The target was a PqqD family protein from Holophagaceae, possibly a single domain of it, and the binder was a nanobody (VHH). The site comprised a stretch near the target's N-terminus and a helical surface further along the chain, with acidic, basic and nonpolar side chains.

Target sequence: MAGLSLDAFMALVPVQAVACERLEDGRAVLLRPKFTSPRLAWLQKRLPKPHFRVRLDVRGSFIWDAIDGRRTVREVVEAVRAGLGPEAEPVEERAVAFLHHLVSGRFVRLETPTIPAATRILES

Starting nanobody: QVQLVESGGGLVQAEGSLRLSCLVSGDISPSGTLGWYRQAPGKQREFVARIFLEDLTDYADSVRGRFTISKDNSKKTLYLQMGSLQPEDTAVYYCRLLDFSDYWGQGTQVTVSS

Predicted complex (target, then binder):
Amino acid sequence: MAGLSLDAFMALVPVQAVACERLEDGRAVLLRPKFTSPRLAWLQKRLPKPHFRVRLDVRGSFIWDAIDGRRTVREVVEAVRAGLGPEAEPVEERAVAFLHHLVSGRFVRLETPTIPAATRILES
Amino acid sequence: QVQLVESGGGLVQAEGSLRLSCLVSGDISPSGTLGWYRQAPGKQREFVARIFLEDLTDYADSVRGRFTISKDNSKKTLYLQMGSLQPEDTAVYYCRLLDFSDYWGQGTQVTVSS
């Protein structure tokens, strides 16, 4: 999807696509499988250490935690702005870049909203 | 150390086209955001266009549909294709990289005559 606009990206819903562990201080450690191909699933299951471990810093961990599978990218950016305050600025550029990086690395996948934001009030 | 060097500016008649280039040198994070900004005399610097990674783009409303941002990673070059140029587009155009730090080029002058 070459040339995706920022507005289109902002309307999508990020979903965590990997498992996560926590450091003692609460920072996230993302567990990316070393093999993701179904053809290699048998090898992946036999590895003594089946995941690459990617440690997020405090800000990255906050952004990761805001990805709840219901918020759009725009809503995640606003949650980050509210939670991290002025030191997060320029928060839109930084958070969008980070989220896009997570998508490119397959830590996060993107979905279209199941119900438009204007009609989501009855969602449970 | 990162350096950004703009080129391709010049004088062009209204409705004309120009392509700006920005050569990016040094150690560059692949997650950095590249963009173009402009500053007309007596005005604040304003956003023109930006590209996140390879394919996520954003444009100021004033240039949407007329300008196209792109990059060529093999040449380490950011481009801005400017079409349907108007006198209001006259400005110094700056290349920007927002990575861990915020980097700016020295700018290239674009002048659109009526």

Residues were numbered sequentially along each chain, not by an antibody scheme, and all substitutions were in the binder. Every structure and effect described here was computed, and none was confirmed by experiment.

In the starting model, binder CDR2 lay against target L4 to L6, F9 and the helix bearing E93, V96, A97 and H100. Binder R50 and R96 formed salt bridges to target E93, and framework Y37 hydrogen-bonded to it. Each mutant was made from, and compared with, the current lead, initially this design.

G32I+E54L greatly reduced predicted binding. Neither G32 in CDR1 nor E54 in CDR2 had held a steady target contact, and the mutant could not be placed reliably. The contacts did not explain the loss.

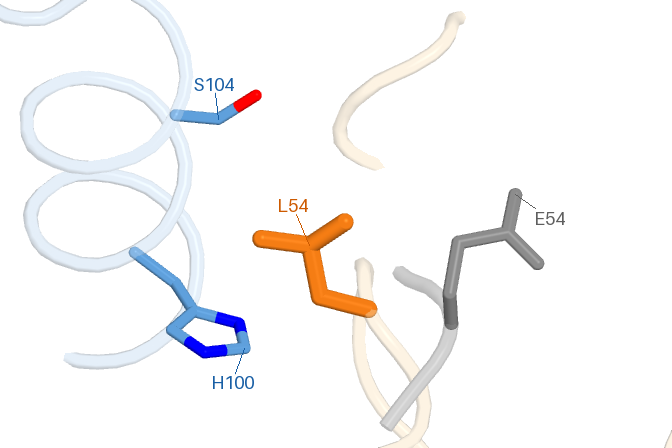
E54L near target H100 and S104, with the old side chain gray, the new one orange and target residues blue. The close-ups each come from a single predicted structure, whose polar contacts are dashed; some don't hold up in repeat predictions, and the text doesn't count them.

With L56K+L98K, predicted binding was sharply reduced and no dependable complex emerged. L56 in CDR2 had nestled among target L4, S5, L6, F9 and H100, while L98 in CDR3 had rested against target E93 and R94. Burying a charge in the largely nonpolar patch around binder position 56 was a plausible cost.

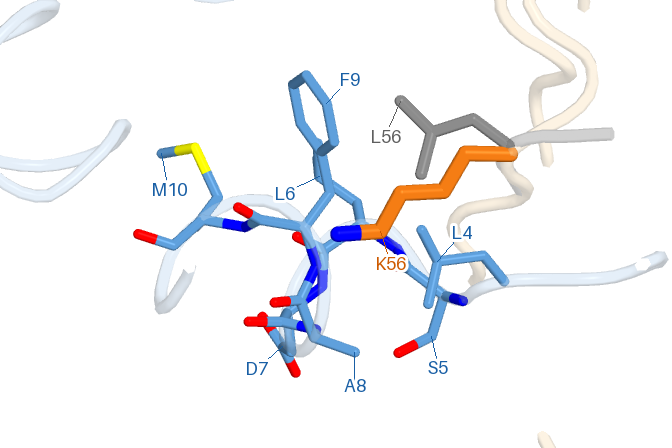
L56K on the earlier pose, with target L4, L6 and F9.

R50K+D99A also reduced predicted binding severely, leaving the orientation uncertain. R50 in CDR2 had bridged target E92 and E93, whereas D99 in CDR3 had only grazed target R94. Lysine keeps the charge but lacks arginine's broad guanidinium group, and may have been unable to serve both carboxylates.

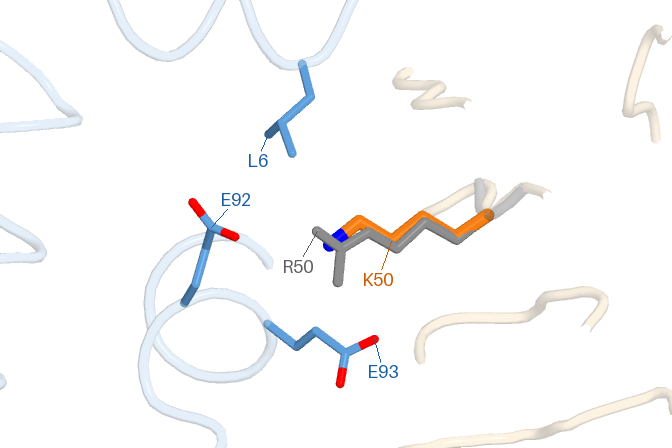
R50K on the earlier pose, with target L6, E92 and E93.

A large reduction in predicted binding followed T33Q+L98M. T33 in CDR1 had lightly touched target E93 and A97, and L98 had lain against target E93 and R94. The longer, more flexible replacements may have fitted poorly, but no trustworthy model showed how.

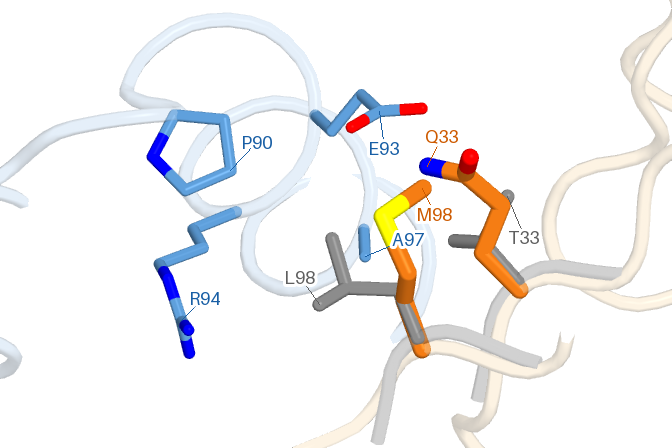
T33Q+L98M on the earlier pose, with target P90, E93, R94 and A97.

F52I+T57Y, both in CDR2, strongly reduced predicted binding and gave no reliable arrangement. F52 had covered target L6, E93, V96 and A97, and T57 had formed main-chain hydrogen bonds with target L4 and L6. Isoleucine probably covered less of that surface, and a bulky tyrosine may have disturbed the backbone pairing.

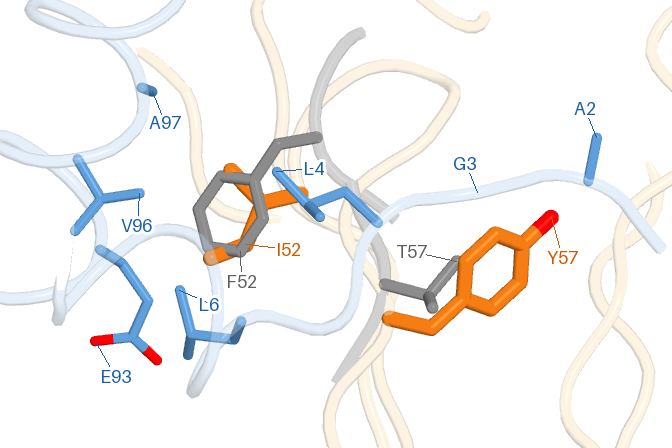
F52I+T57Y with target L4, L6, E93, V96 and A97.

Predicted binding was much reduced by F52H+L53I+D55S. Besides shrinking the ring at position 52 and making it more polar, this altered L53, which had met target H100 and H101, and D55, which had hydrogen-bonded to target L4 and H100. With no credible complex, the CDR2 changes could not be separated.

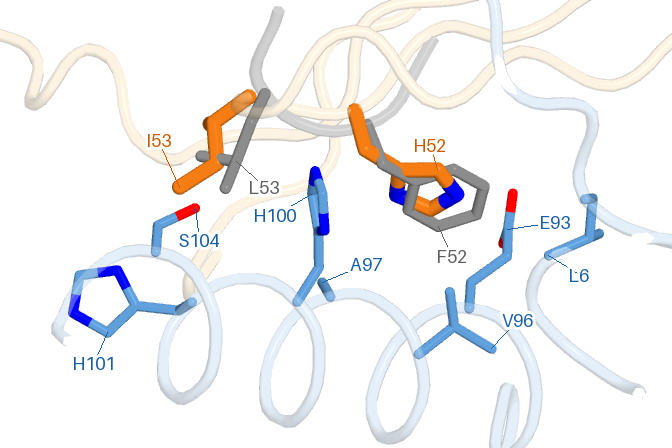
F52H+L53I on the earlier pose, with target L6, V96, H100 and H101.

For D58S+L98F, predicted binding was heavily reduced and the placement was uncertain. D58 in CDR2 had leaned on target L6, which the shorter serine might not reach. Phenylalanine added bulk where L98 had met target E93 and R94.

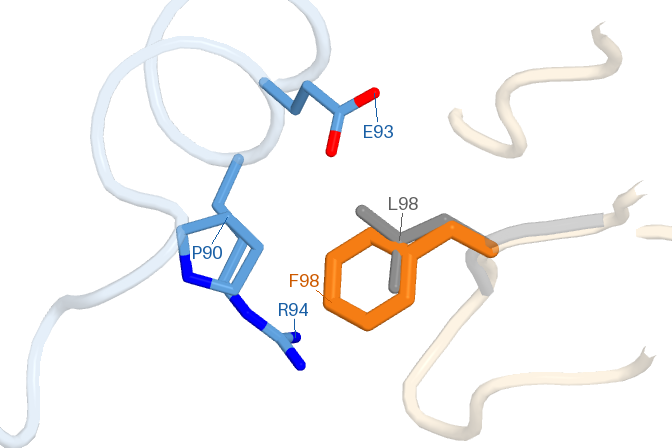
L98F on the earlier pose, with target P90, E93 and R94.

P30S+T33V improved predicted binding and became the current lead. In CDR1, P30 had made no steady contact, whereas S30 brushed target H101. V33 kept threonine's light touch on target E93 and A97. These small differences did not establish a cause, although removing proline may have relaxed the loop, and valine offered a similar shape without a hydroxyl to desolvate.

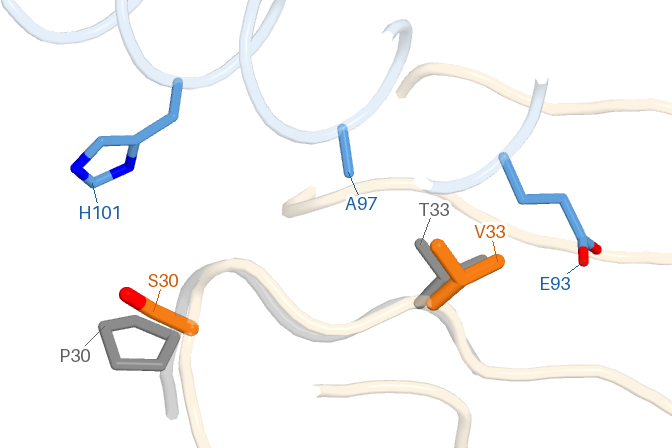
P30S+T33V with target E93, A97 and H101.

S31L+L56F+T57S greatly reduced predicted binding, and the mutant found no well-defined position. S31 in CDR1 had skimmed target A97 and H101, L56 had filled the patch around target F9, and T57 had paired with the target backbone. Crowding by the larger residues, or a looser strand without threonine's branching, could have contributed.

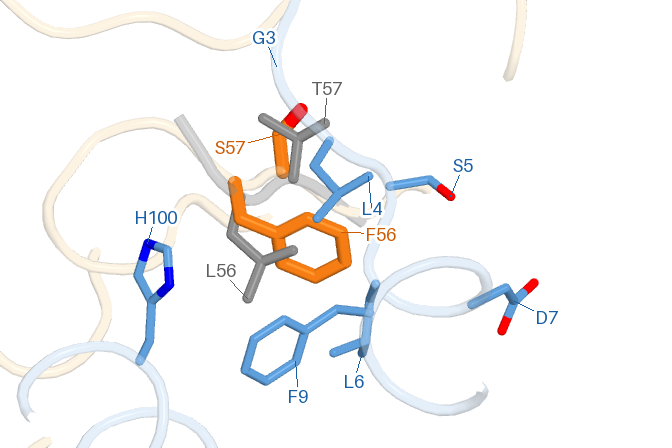
L56F+T57S on the earlier pose, with target L4, L6, F9 and H100.

L56V+L98F reduced predicted binding, though less drastically. V56 retained target L6, F9 and H100 but lost L4 and S5, consistent with its shorter reach. F98 added target R94 to the leucine's contacts with P90 and E93, yet binder D99 lost a backbone hydrogen bond that it made to target R94 in the current lead. Phenylalanine at position 98 was thus compatible with a modelled complex, but its extra contact brought no net gain in this pairing.

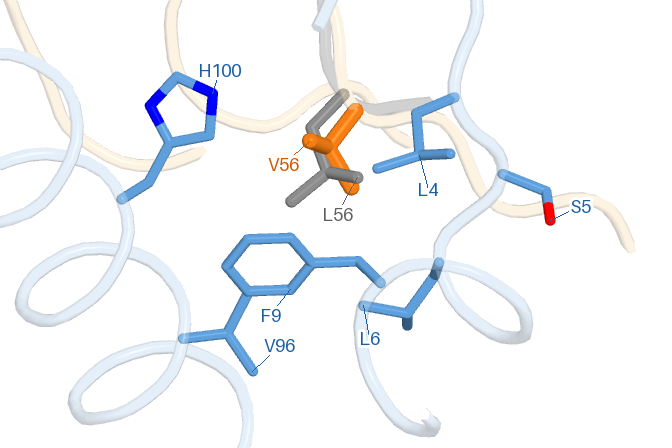
L56V with target L4, S5, L6, F9 and H100.

In the CDR3 mutant R96H+F100W, predicted binding was steeply reduced and no convincing complex formed. Binder R96 had made a salt bridge to target E93, which a shorter, mostly neutral histidine would be unlikely to preserve. Binder F100 had only grazed target R94.

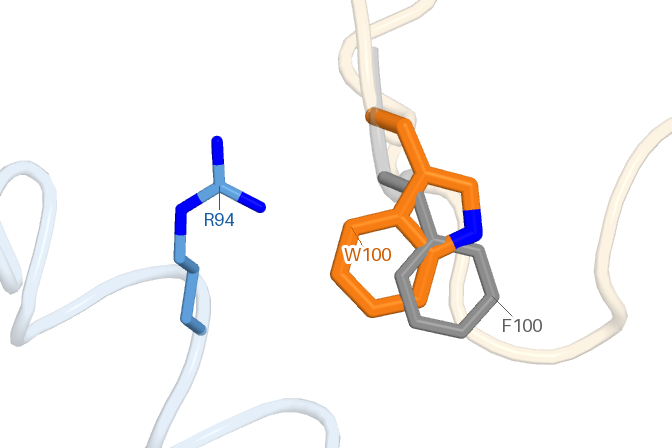
F100W beside target R94.

Predicted binding was improved by F52W+E54L+D102E, which became the current lead. W52 kept the phenylalanine's contacts with target L6, E93, V96 and A97 and added a hydrogen bond to the E93 backbone, as an indole NH can. L54 settled against target H100, where the glutamate had made no steady contact, while binder L53 lost its own contact there. Position 102 in CDR3 had no steady contact before or after. The gain therefore probably arose in CDR2, although neither substitution there was isolated.

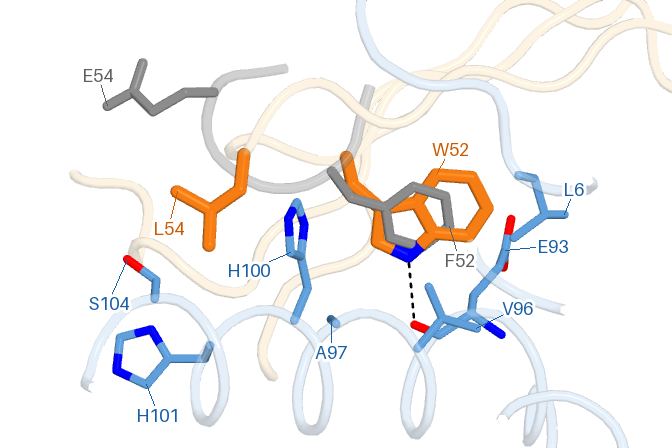
F52W+E54L with target L6, E93, V96, A97 and H100.

S31F+L56W reduced predicted binding drastically, with no dependable placement. S31 had just reached target A97, and L56 had sat against target L4, F9 and H100. Together with the lysine, phenylalanine and valine mutants, this suggested a leucine-sized space at binder position 56, though each had carried other changes.

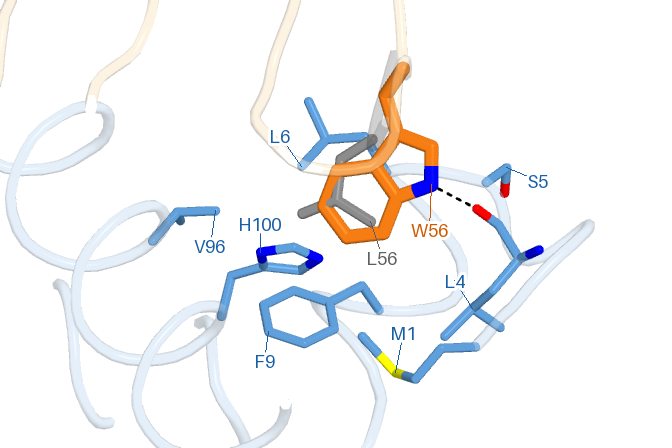
L56W with target L4, L6, F9 and H100.

G32I+F100M improved predicted binding and was carried forward as the current lead. I32 made light contact with target E93, R94 and A97, where glycine had made no steady contact, and M100 grazed target R94 as phenylalanine had. The added nonpolar surface may have helped. G32I and E54L, unfavorable together in the starting design, were now both present, so their effect apparently depended on the surrounding sequence.

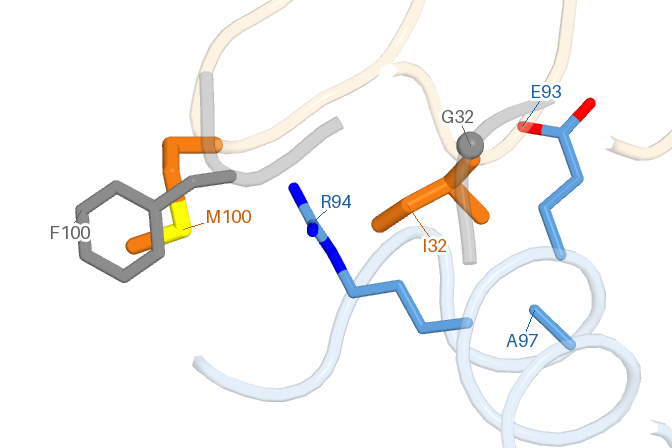
G32I+F100M with target E93, R94 and A97.

D55G+D99E+S101R left predicted binding essentially unchanged and was not retained. By this stage D55 only brushed target G3 and L4, and glycine did likewise. E99 preserved the backbone hydrogen bond to target R94, and binder position 101 in CDR3 had no steady contact as serine or arginine. These side chains appeared to matter little here.

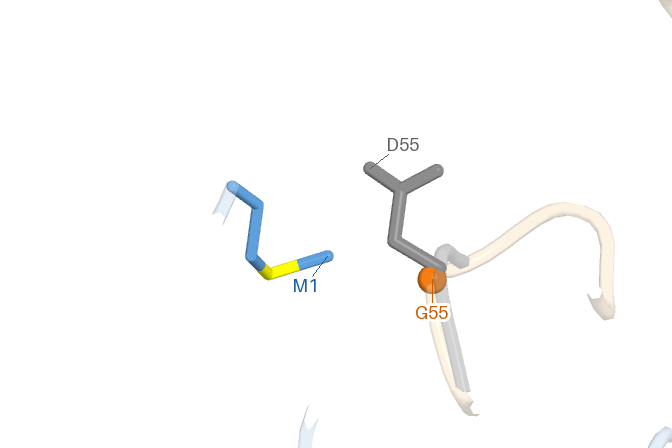
D55G near target M1.

With L54V+D58L, predicted binding was greatly reduced and the complex was poorly defined. L54 had lain against target H100 and H101, and D58 against target L6. Valine may have shortened the reach to the histidines, and a more hydrophobic residue beside target L6 evidently did not rescue the pair.

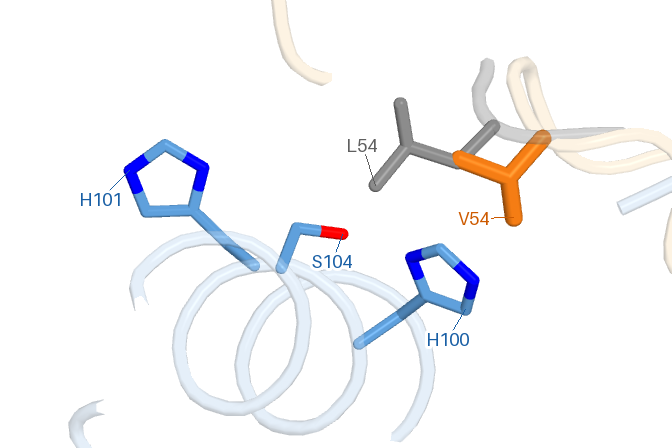
L54V with target H100, H101 and S104.

W52Y+L54T+L98W severely reduced predicted binding, yielding no reliable model. Tyrosine removed the indole that had hydrogen-bonded to the target E93 backbone, and threonine offered less nonpolar surface to target H100 and H101. Tryptophan may also have crowded the spot where L98 had met target P90, E93 and R94.

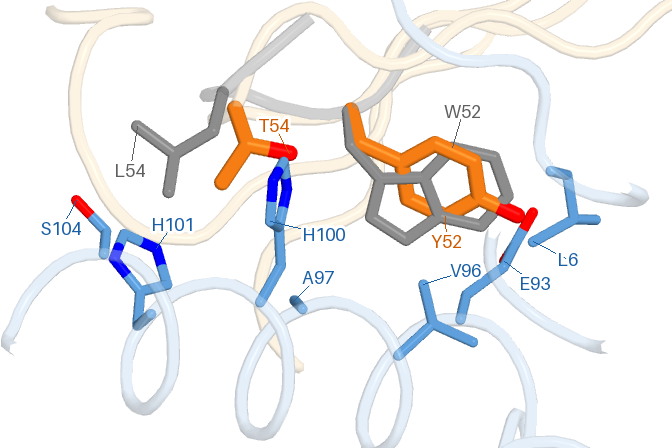
W52Y+L54T on the earlier pose, with target E93, V96, H100 and H101.

Predicted binding was sharply reduced for T57I+R96Y+M100W, whose orientation remained unresolved. T57 had paired with the backbone of target L4 and L6, R96 had bridged to target E93, and M100 had skimmed target R94. Loss of the salt bridge was a likely cause, but both mutants lacking binder R96 also carried W100, so the two effects were confounded.

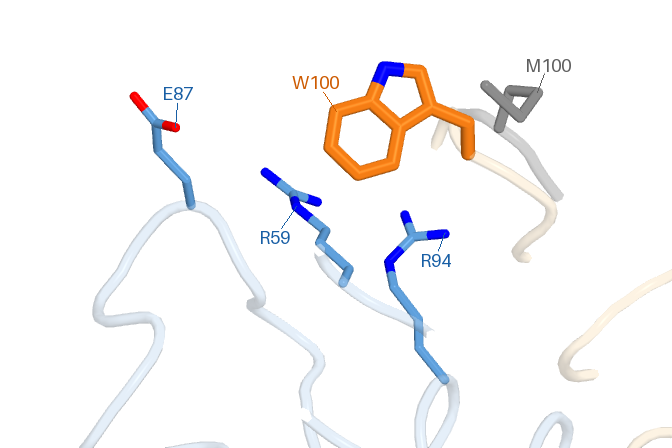
M100W on the earlier pose, with target R59, E87 and R94.

L54I+T57V+D58Q greatly reduced predicted binding, although a complex was still modelled. I54 kept target H100 but lost H101. V57 preserved the main-chain bonds to target L4 and L6 and gained contact with G3, while Q58 met target L6 as aspartate had. The contacts did not account for so large a loss.

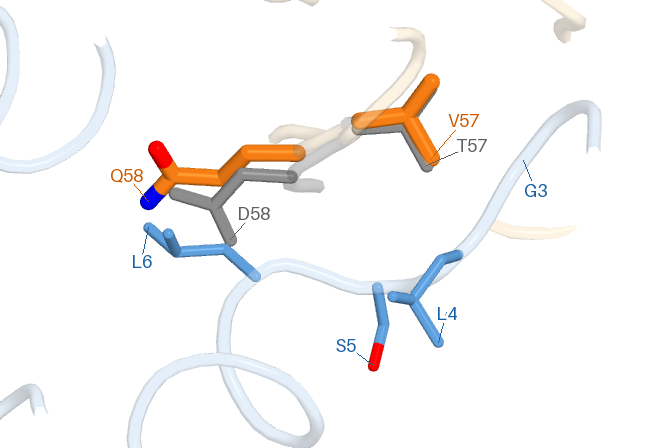
T57V+D58Q with target G3, L4, S5 and L6.

The best design overall carried P30S+G32I+T33V+F52W+E54L+F100M+D102E. Its predicted binding was greatly improved over the start, and its interface was modelled with confidence.

Final nanobody: QVQLVESGGGLVQAEGSLRLSCLVSGDISSSIVLGWYRQAPGKQREFVARIWLLDLTDYADSVRGRFTISKDNSKKTLYLQMGSLQPEDTAVYYCRLLDMSEYWGQGTQVTVSS

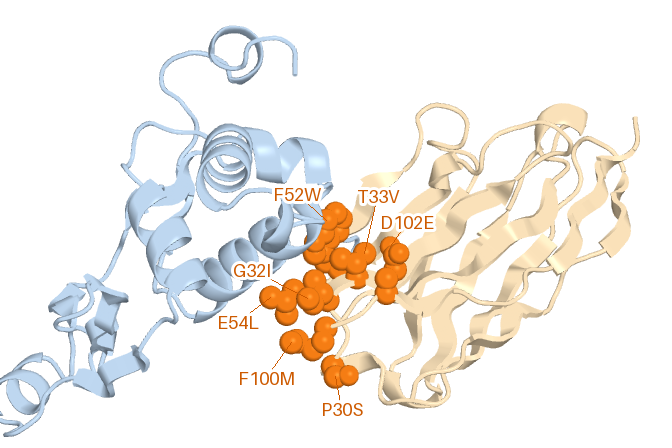
The final complex, with the target pale blue, the binder pale orange and side chains that differ from the start as orange spheres.

The predictions favored a binder that met target E92 and E93 with arginines, R50 reaching both and R96 reaching E93, and covered target L6, V96 and A97 with a large aromatic residue, W52, that also hydrogen-bonded to the E93 backbone. They favored leucines at binder position 54 against target H100 and H101, at 56 against target L4 and F9, and at 98 against target P90, E93 and R94. Binder T57 supplied backbone pairing with target L4 and L6, with D58 alongside, and nonpolar I32 and V33 accompanied gains in CDR1. Binder positions 55, 99 and 101 appeared tolerant in the improved background. The predictions disfavored replacing either arginine, shrinking the ring at position 52, putting charged, larger or smaller residues at 56 or 98, and changing 57 or 58 even conservatively. Because substitutions were always made in groups, each single-position preference remained an inference.